Designing a nanobody against SpoVG

The target is the septation regulator SpoVG from Bacillota: MDISVRIRKITREGAVKAIASVTIDEMFVIHDIKVIAGKTGDFVAMPSKKVPNGSYLDIVHPIHQEFRDIIFKAVMEEYEKAAGSSKTPVAM

The starting nanobody, numbered sequentially along its chain: QVQLVETGGGLVQAGGSLRLSCVASGGTFSNLALGWFRQAPGKERDFVAGIGRDSSQTYYQDSVKGRFTISRDNAKNTVYLQMNSLKPEDTAVYYCKADEFDLETDEWILDVWGRGTLVTVSS

All structures here are computed, and so is every verdict on whether a mutation strengthens, weakens or maintains binding; none is measured.

What does G50E do in the binder's CDR2? It is expected to hurt. The glycine only grazes target T40, and with glutamate the nanobody cannot be placed reliably on the target. There may be too little room for a long side chain.

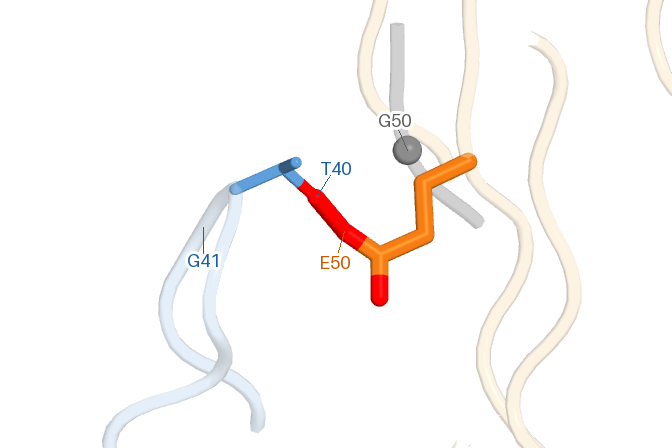
G50E beside target T40 and G41, with the old side chain in gray, the new one in orange and target residues in blue. Throughout, dashed lines are the polar contacts of just the one model drawn; some don't hold up in repeat predictions, and the text doesn't count them.

How do Y59K in CDR2 and E104Q in CDR3 fare together? The pair is expected to help, and this candidate becomes the parent. Y59 lies against target G41 and D42 and hydrogen-bonds to the D42 backbone, whereas lysine only brushes T40 and G41. Residue 104 touches target K50 both before and after. The contacts do not explain the gain, and this candidate alone cannot divide the credit.

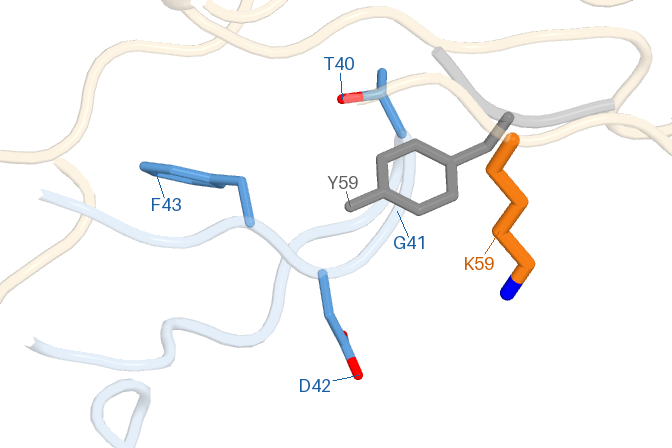
Y59K with target T40, G41, D42 and F43.

What about G52S, also in CDR2? The prediction is that it hurts. Neither residue keeps steady contact with the target, but binder S56 loses a hydrogen bond to target D69 and comes to rest against R68. The cost may be indirect, through a shift in the loop.

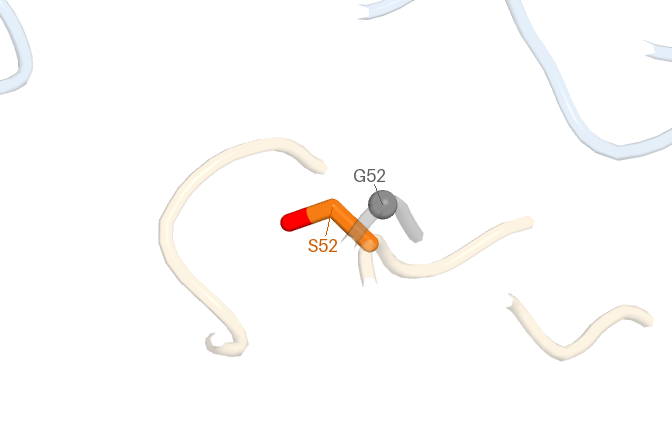
G52S, with no target residue close enough to be drawn.

How does CDR1 respond to T28D? This mutation is expected to hurt. Threonine and aspartate both sit against target S55, so the contacts offer no clear reason. The added charge has no evident partner.

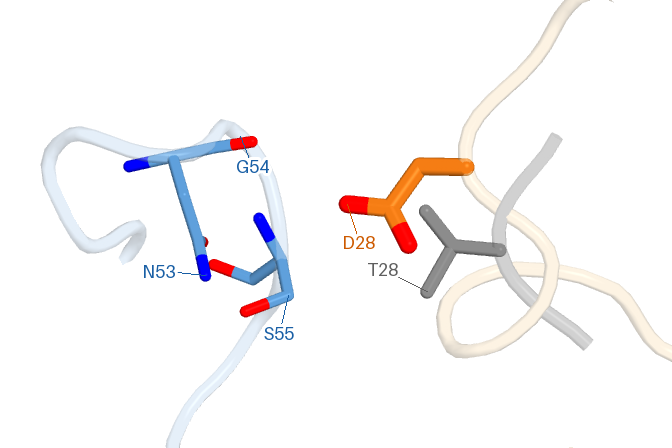
T28D with target N53, G54 and S55.

What happens when N31Q lengthens a CDR1 side chain? Predicted binding suffers. N31 hydrogen-bonds to the backbone of target G54 and leans on Y56, while the glutamine candidate has no dependable modelled placement. The amide group is the same, so the shorter reach of asparagine probably matters.

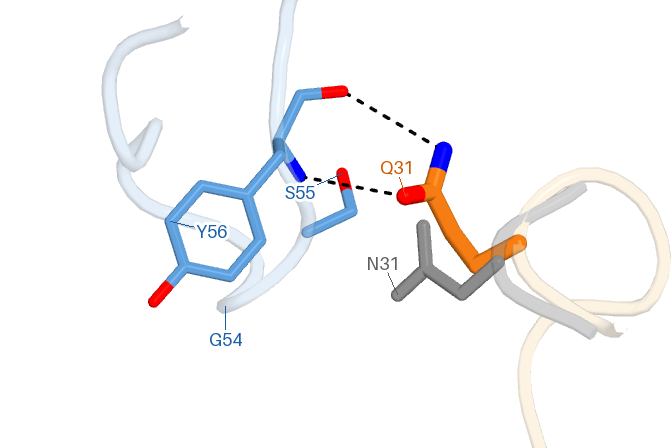
N31Q with target G54, S55 and Y56.

What does L103F bring to CDR3? It is expected to help and is carried into the parent. Leucine touches target Y56 and makes backbone hydrogen bonds to K34 and Y56. Phenylalanine gives up the K34 bond but keeps the Y56 contacts and also reaches I36, A45 and S48. Its flat ring plausibly fills this partly hydrophobic patch more completely. Elsewhere, binder N31 meets target S55 and binder A33 meets target F43, while Q104 leaves target K50.

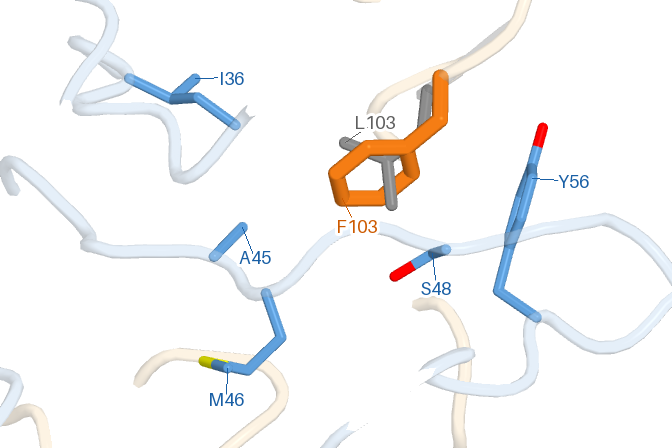
L103F with target I36, A45, M46, S48 and Y56.

And F103W at the same position? It is expected to hurt badly. Tryptophan still touches target A45, S48 and Y56 and adds K34, but it loses I36 and the backbone hydrogen bond to Y56. Binder R53 also comes against Y56. The patch seems to suit a single ring, with the larger indole forced to sit differently.

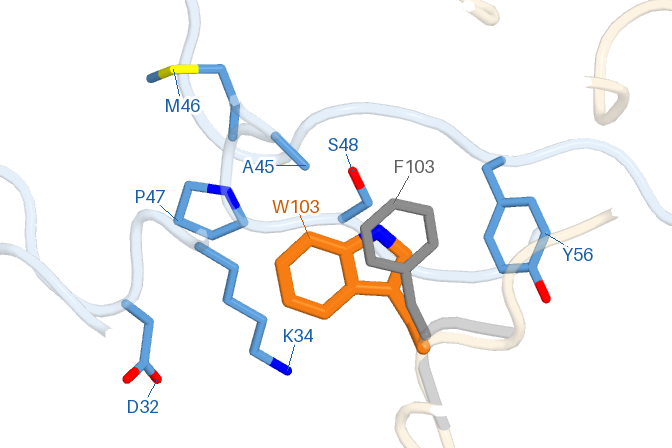
F103W with target D32, K34, A45, M46, P47, S48 and Y56.

What does G52S do in the current parent? Again it is expected to hurt. Serine presses on target F43, which glycine only skims, and binder R53 gains hydrogen bonds to target S48 and the Y56 backbone. However, binder A33 loses F43, S56 loses its bond to target Q65, and binder D54 nears the like charge of target D58. In both backgrounds, serine appears to disturb its neighbours in CDR2.

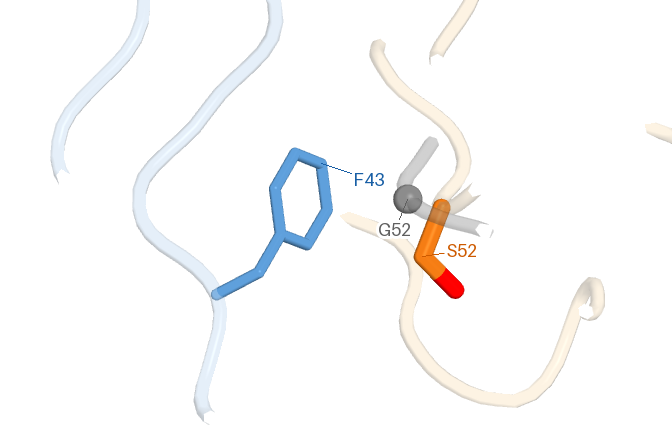
G52S with target F43.

How does F101M fare in CDR3? The models expect it to hurt. Methionine touches the same target residues as phenylalanine, A15, V16 and I36, but a flexible chain may cover them less well than a rigid ring. Binder D99 gains hydrogen bonds to the backbone of target K39 and T40, while binder W108 loses its bond to the A37 backbone and R53 its salt bridge to D58.

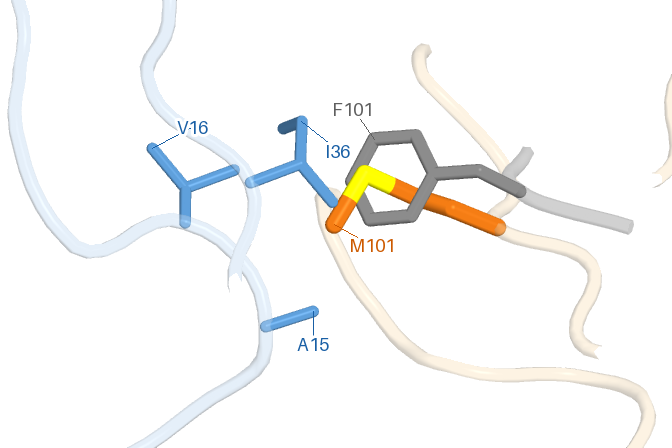
F101M with target A15, V16 and I36.

What if the mutation is F101Q instead? It is expected to hurt severely. The ring's contacts with target A15, V16 and I36 give way to a complex that cannot be modelled with confidence. A polar amide is probably a poor partner for these nonpolar side chains, which would explain why it does worse than methionine.

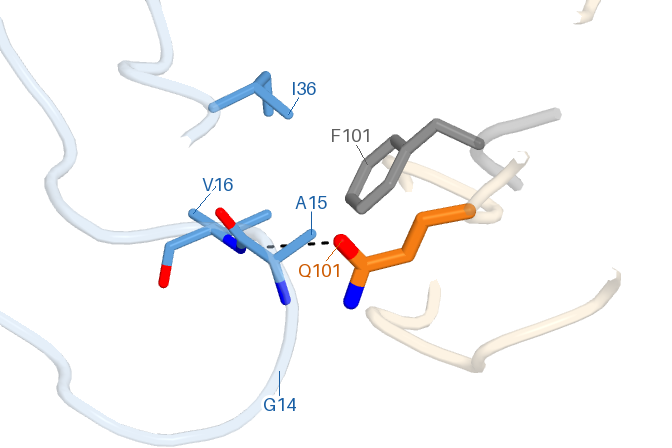
F101Q with target G14, A15, V16 and I36.

What follows from L34F in CDR1? This candidate is expected to hurt binding. Either residue makes only glancing contact with target T40, yet binder A33 loses target F43 and binder R53 loses its salt bridge to D58. Position 34 may mainly support the binder's loops, which a bulkier ring could displace.

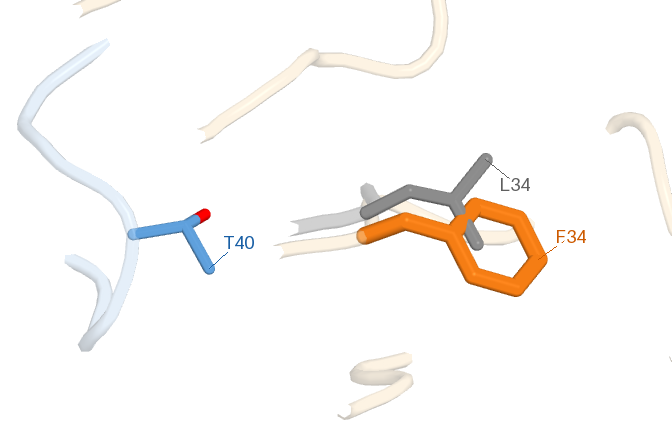
L34F with target T40.

What is the effect of D106L in CDR3? It is expected to hurt a great deal. Aspartate touches target V16 and forms a salt bridge with K34. Leucine touches both but cannot pair with the lysine's charge, the likely source of the loss. Binder A33 also loses target F43, and S56 its hydrogen bond to Q65.

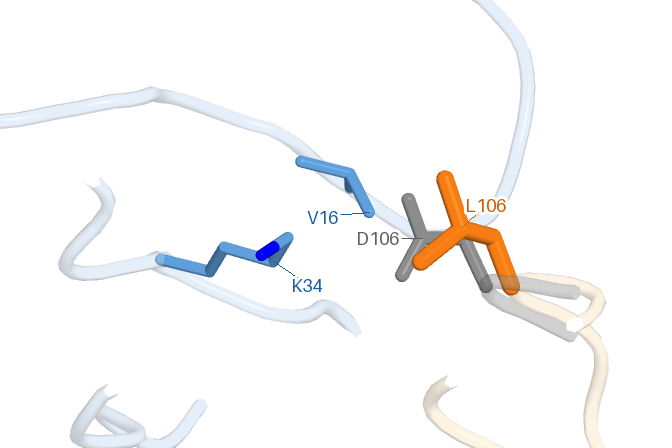
D106L with target V16 and K34.

What happens when D99E lengthens a CDR3 side chain? It is expected to help, and it joins the parent. Aspartate hardly reaches target K39 and T40. Glutamate lies along G38, K39 and T40, hydrogen-bonding to the backbone of K39 and T40 and to the T40 side chain. Binder K97 now touches T40 too. The extra methylene seems to bring the carboxylate within reach of this loop's hydrogen-bond donors.

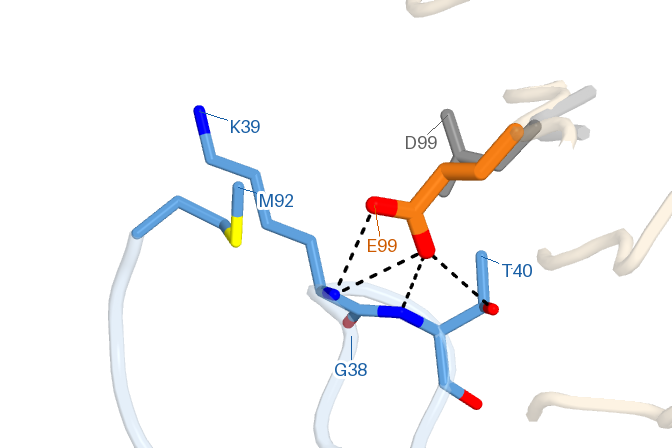
D99E with target G38, K39, T40 and M92.

How does R53W play out in CDR2? It is expected to make little difference, so the parent keeps arginine. A salt bridge to target D58 is exchanged for nonpolar contact with I36 and F43. Binder Q104 and D106 gain contact with target Y56 and K34 respectively, while binder N31 loses S55 and its bond to the Y56 backbone, and binder F37 loses K39. The gains and losses may roughly cancel.

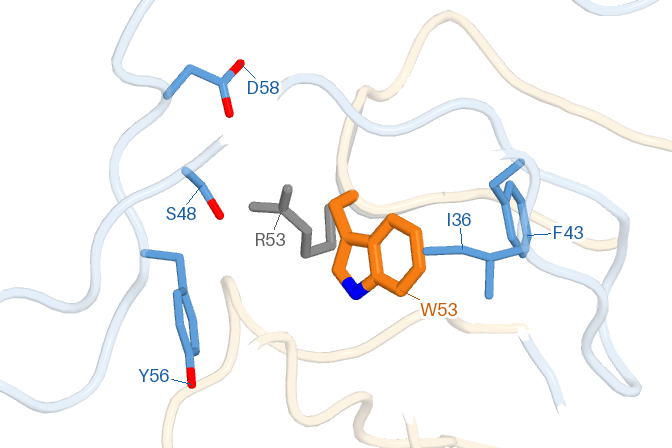
R53W with target I36, F43, S48, Y56 and D58.

What does K59Y, a return to the starting residue, do? It is expected to hurt heavily. Lysine scarcely meets target G41, whereas tyrosine recovers the contacts with G41 and D42 and the hydrogen bond to the D42 backbone. Binder W108 also gains target F43. These added contacts do not explain the result, though lysine's charge near the acidic D42 might contribute. Because Q104 stays in place, this candidate shows that K59 matters in its own right.

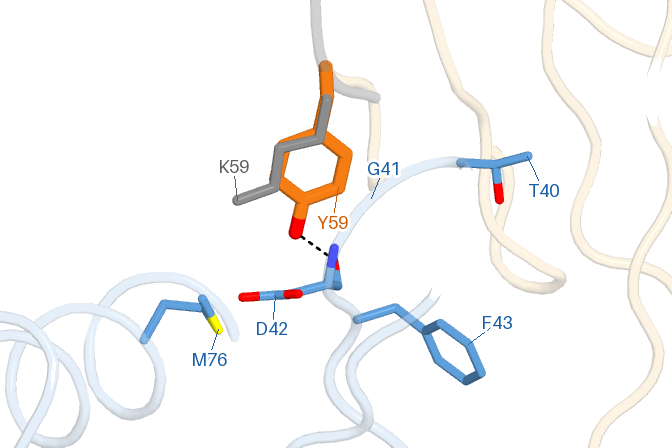
K59Y with target T40, G41, D42, F43 and M76.

How does CDR2 take G50Q? The expectation is that it hurts greatly. Glutamine hydrogen-bonds to target T40, which glycine only grazes, and binder W108 gains target F43. But binder F37 shifts from target K39 to T40, A33 loses F43, and D54 loses F72. Since neutral glutamine and charged glutamate both do poorly here, crowding is a likelier cause than charge.

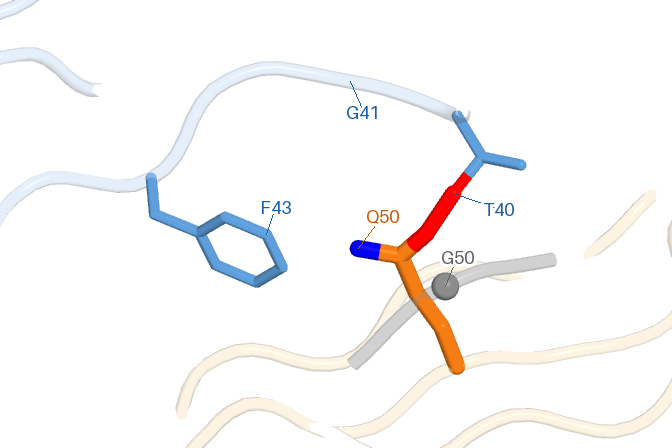
G50Q with target T40, G41 and F43.

What does L34P do to CDR1? It is expected to hurt markedly. Proline, like leucine, is only just in contact with target T40. Yet binder A33 loses target F43, K97 loses T40, and E99 loses its hydrogen bond to the T40 side chain. Proline restricts the backbone and removes its NH, so this result, like L34F, suggests that leucine holds nearby residues in position.

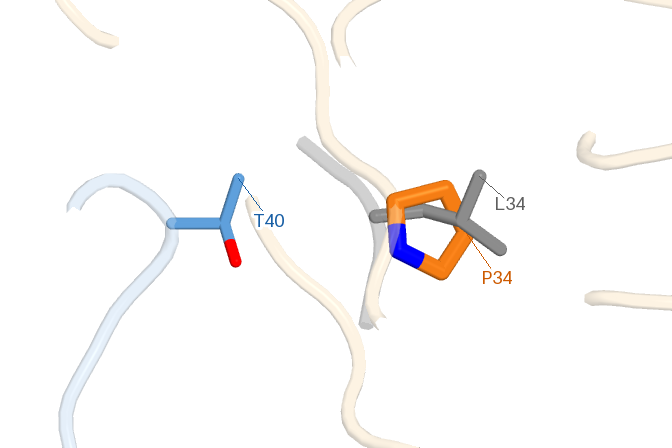
L34P with target T40.

The best design carries Y59K, D99E, L103F and E104Q. It is predicted to bind far better than the start, with moderate confidence in the modelled interface.

Its sequence is: QVQLVETGGGLVQAGGSLRLSCVASGGTFSNLALGWFRQAPGKERDFVAGIGRDSSQTKYQDSVKGRFTISRDNAKNTVYLQMNSLKPEDTAVYYCKAEEFDFQTDEWILDVWGRGTLVTVSS

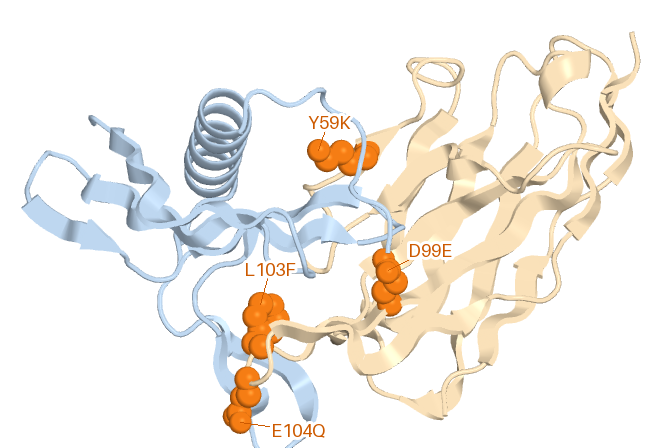
The whole final complex, with the target in pale blue, the binder in pale orange and side chains that differ from the start as orange spheres.

On SpoVG, the predictions favor a CDR3 that combines aromatic rings with well-placed acids. Phenylalanine at binder position 101 covers target A15, V16 and I36, and another at 103 fits among I36, A45, S48 and Y56. Glutamate at 99 reaches the target's G38 to T40 loop, and aspartate at 106 pairs with K34. Outside CDR3, the models prefer asparagine at 31 against target G54 and Y56, threonine over aspartate at 28, and lysine over tyrosine at 59. Position 53 accepts arginine or tryptophan, and the separate effect of Q104 is unknown.

Other binder residues contribute modelled contacts but are untested: W108 against target I36 to G38, D111 with K39, Q57 against F43, V44 and F72, and D54 and S56 along the helix bearing Q65, R68 and D69.

The predictions argue against replacing the binder's glycines at 50 and 52, disturbing its leucine at 34, enlarging the ring at 103, putting a flexible or polar side chain at 101, or removing the charge at 106. They also caution against judging a mutation by the contacts it adds, since a new hydrogen bond can accompany weaker predicted binding.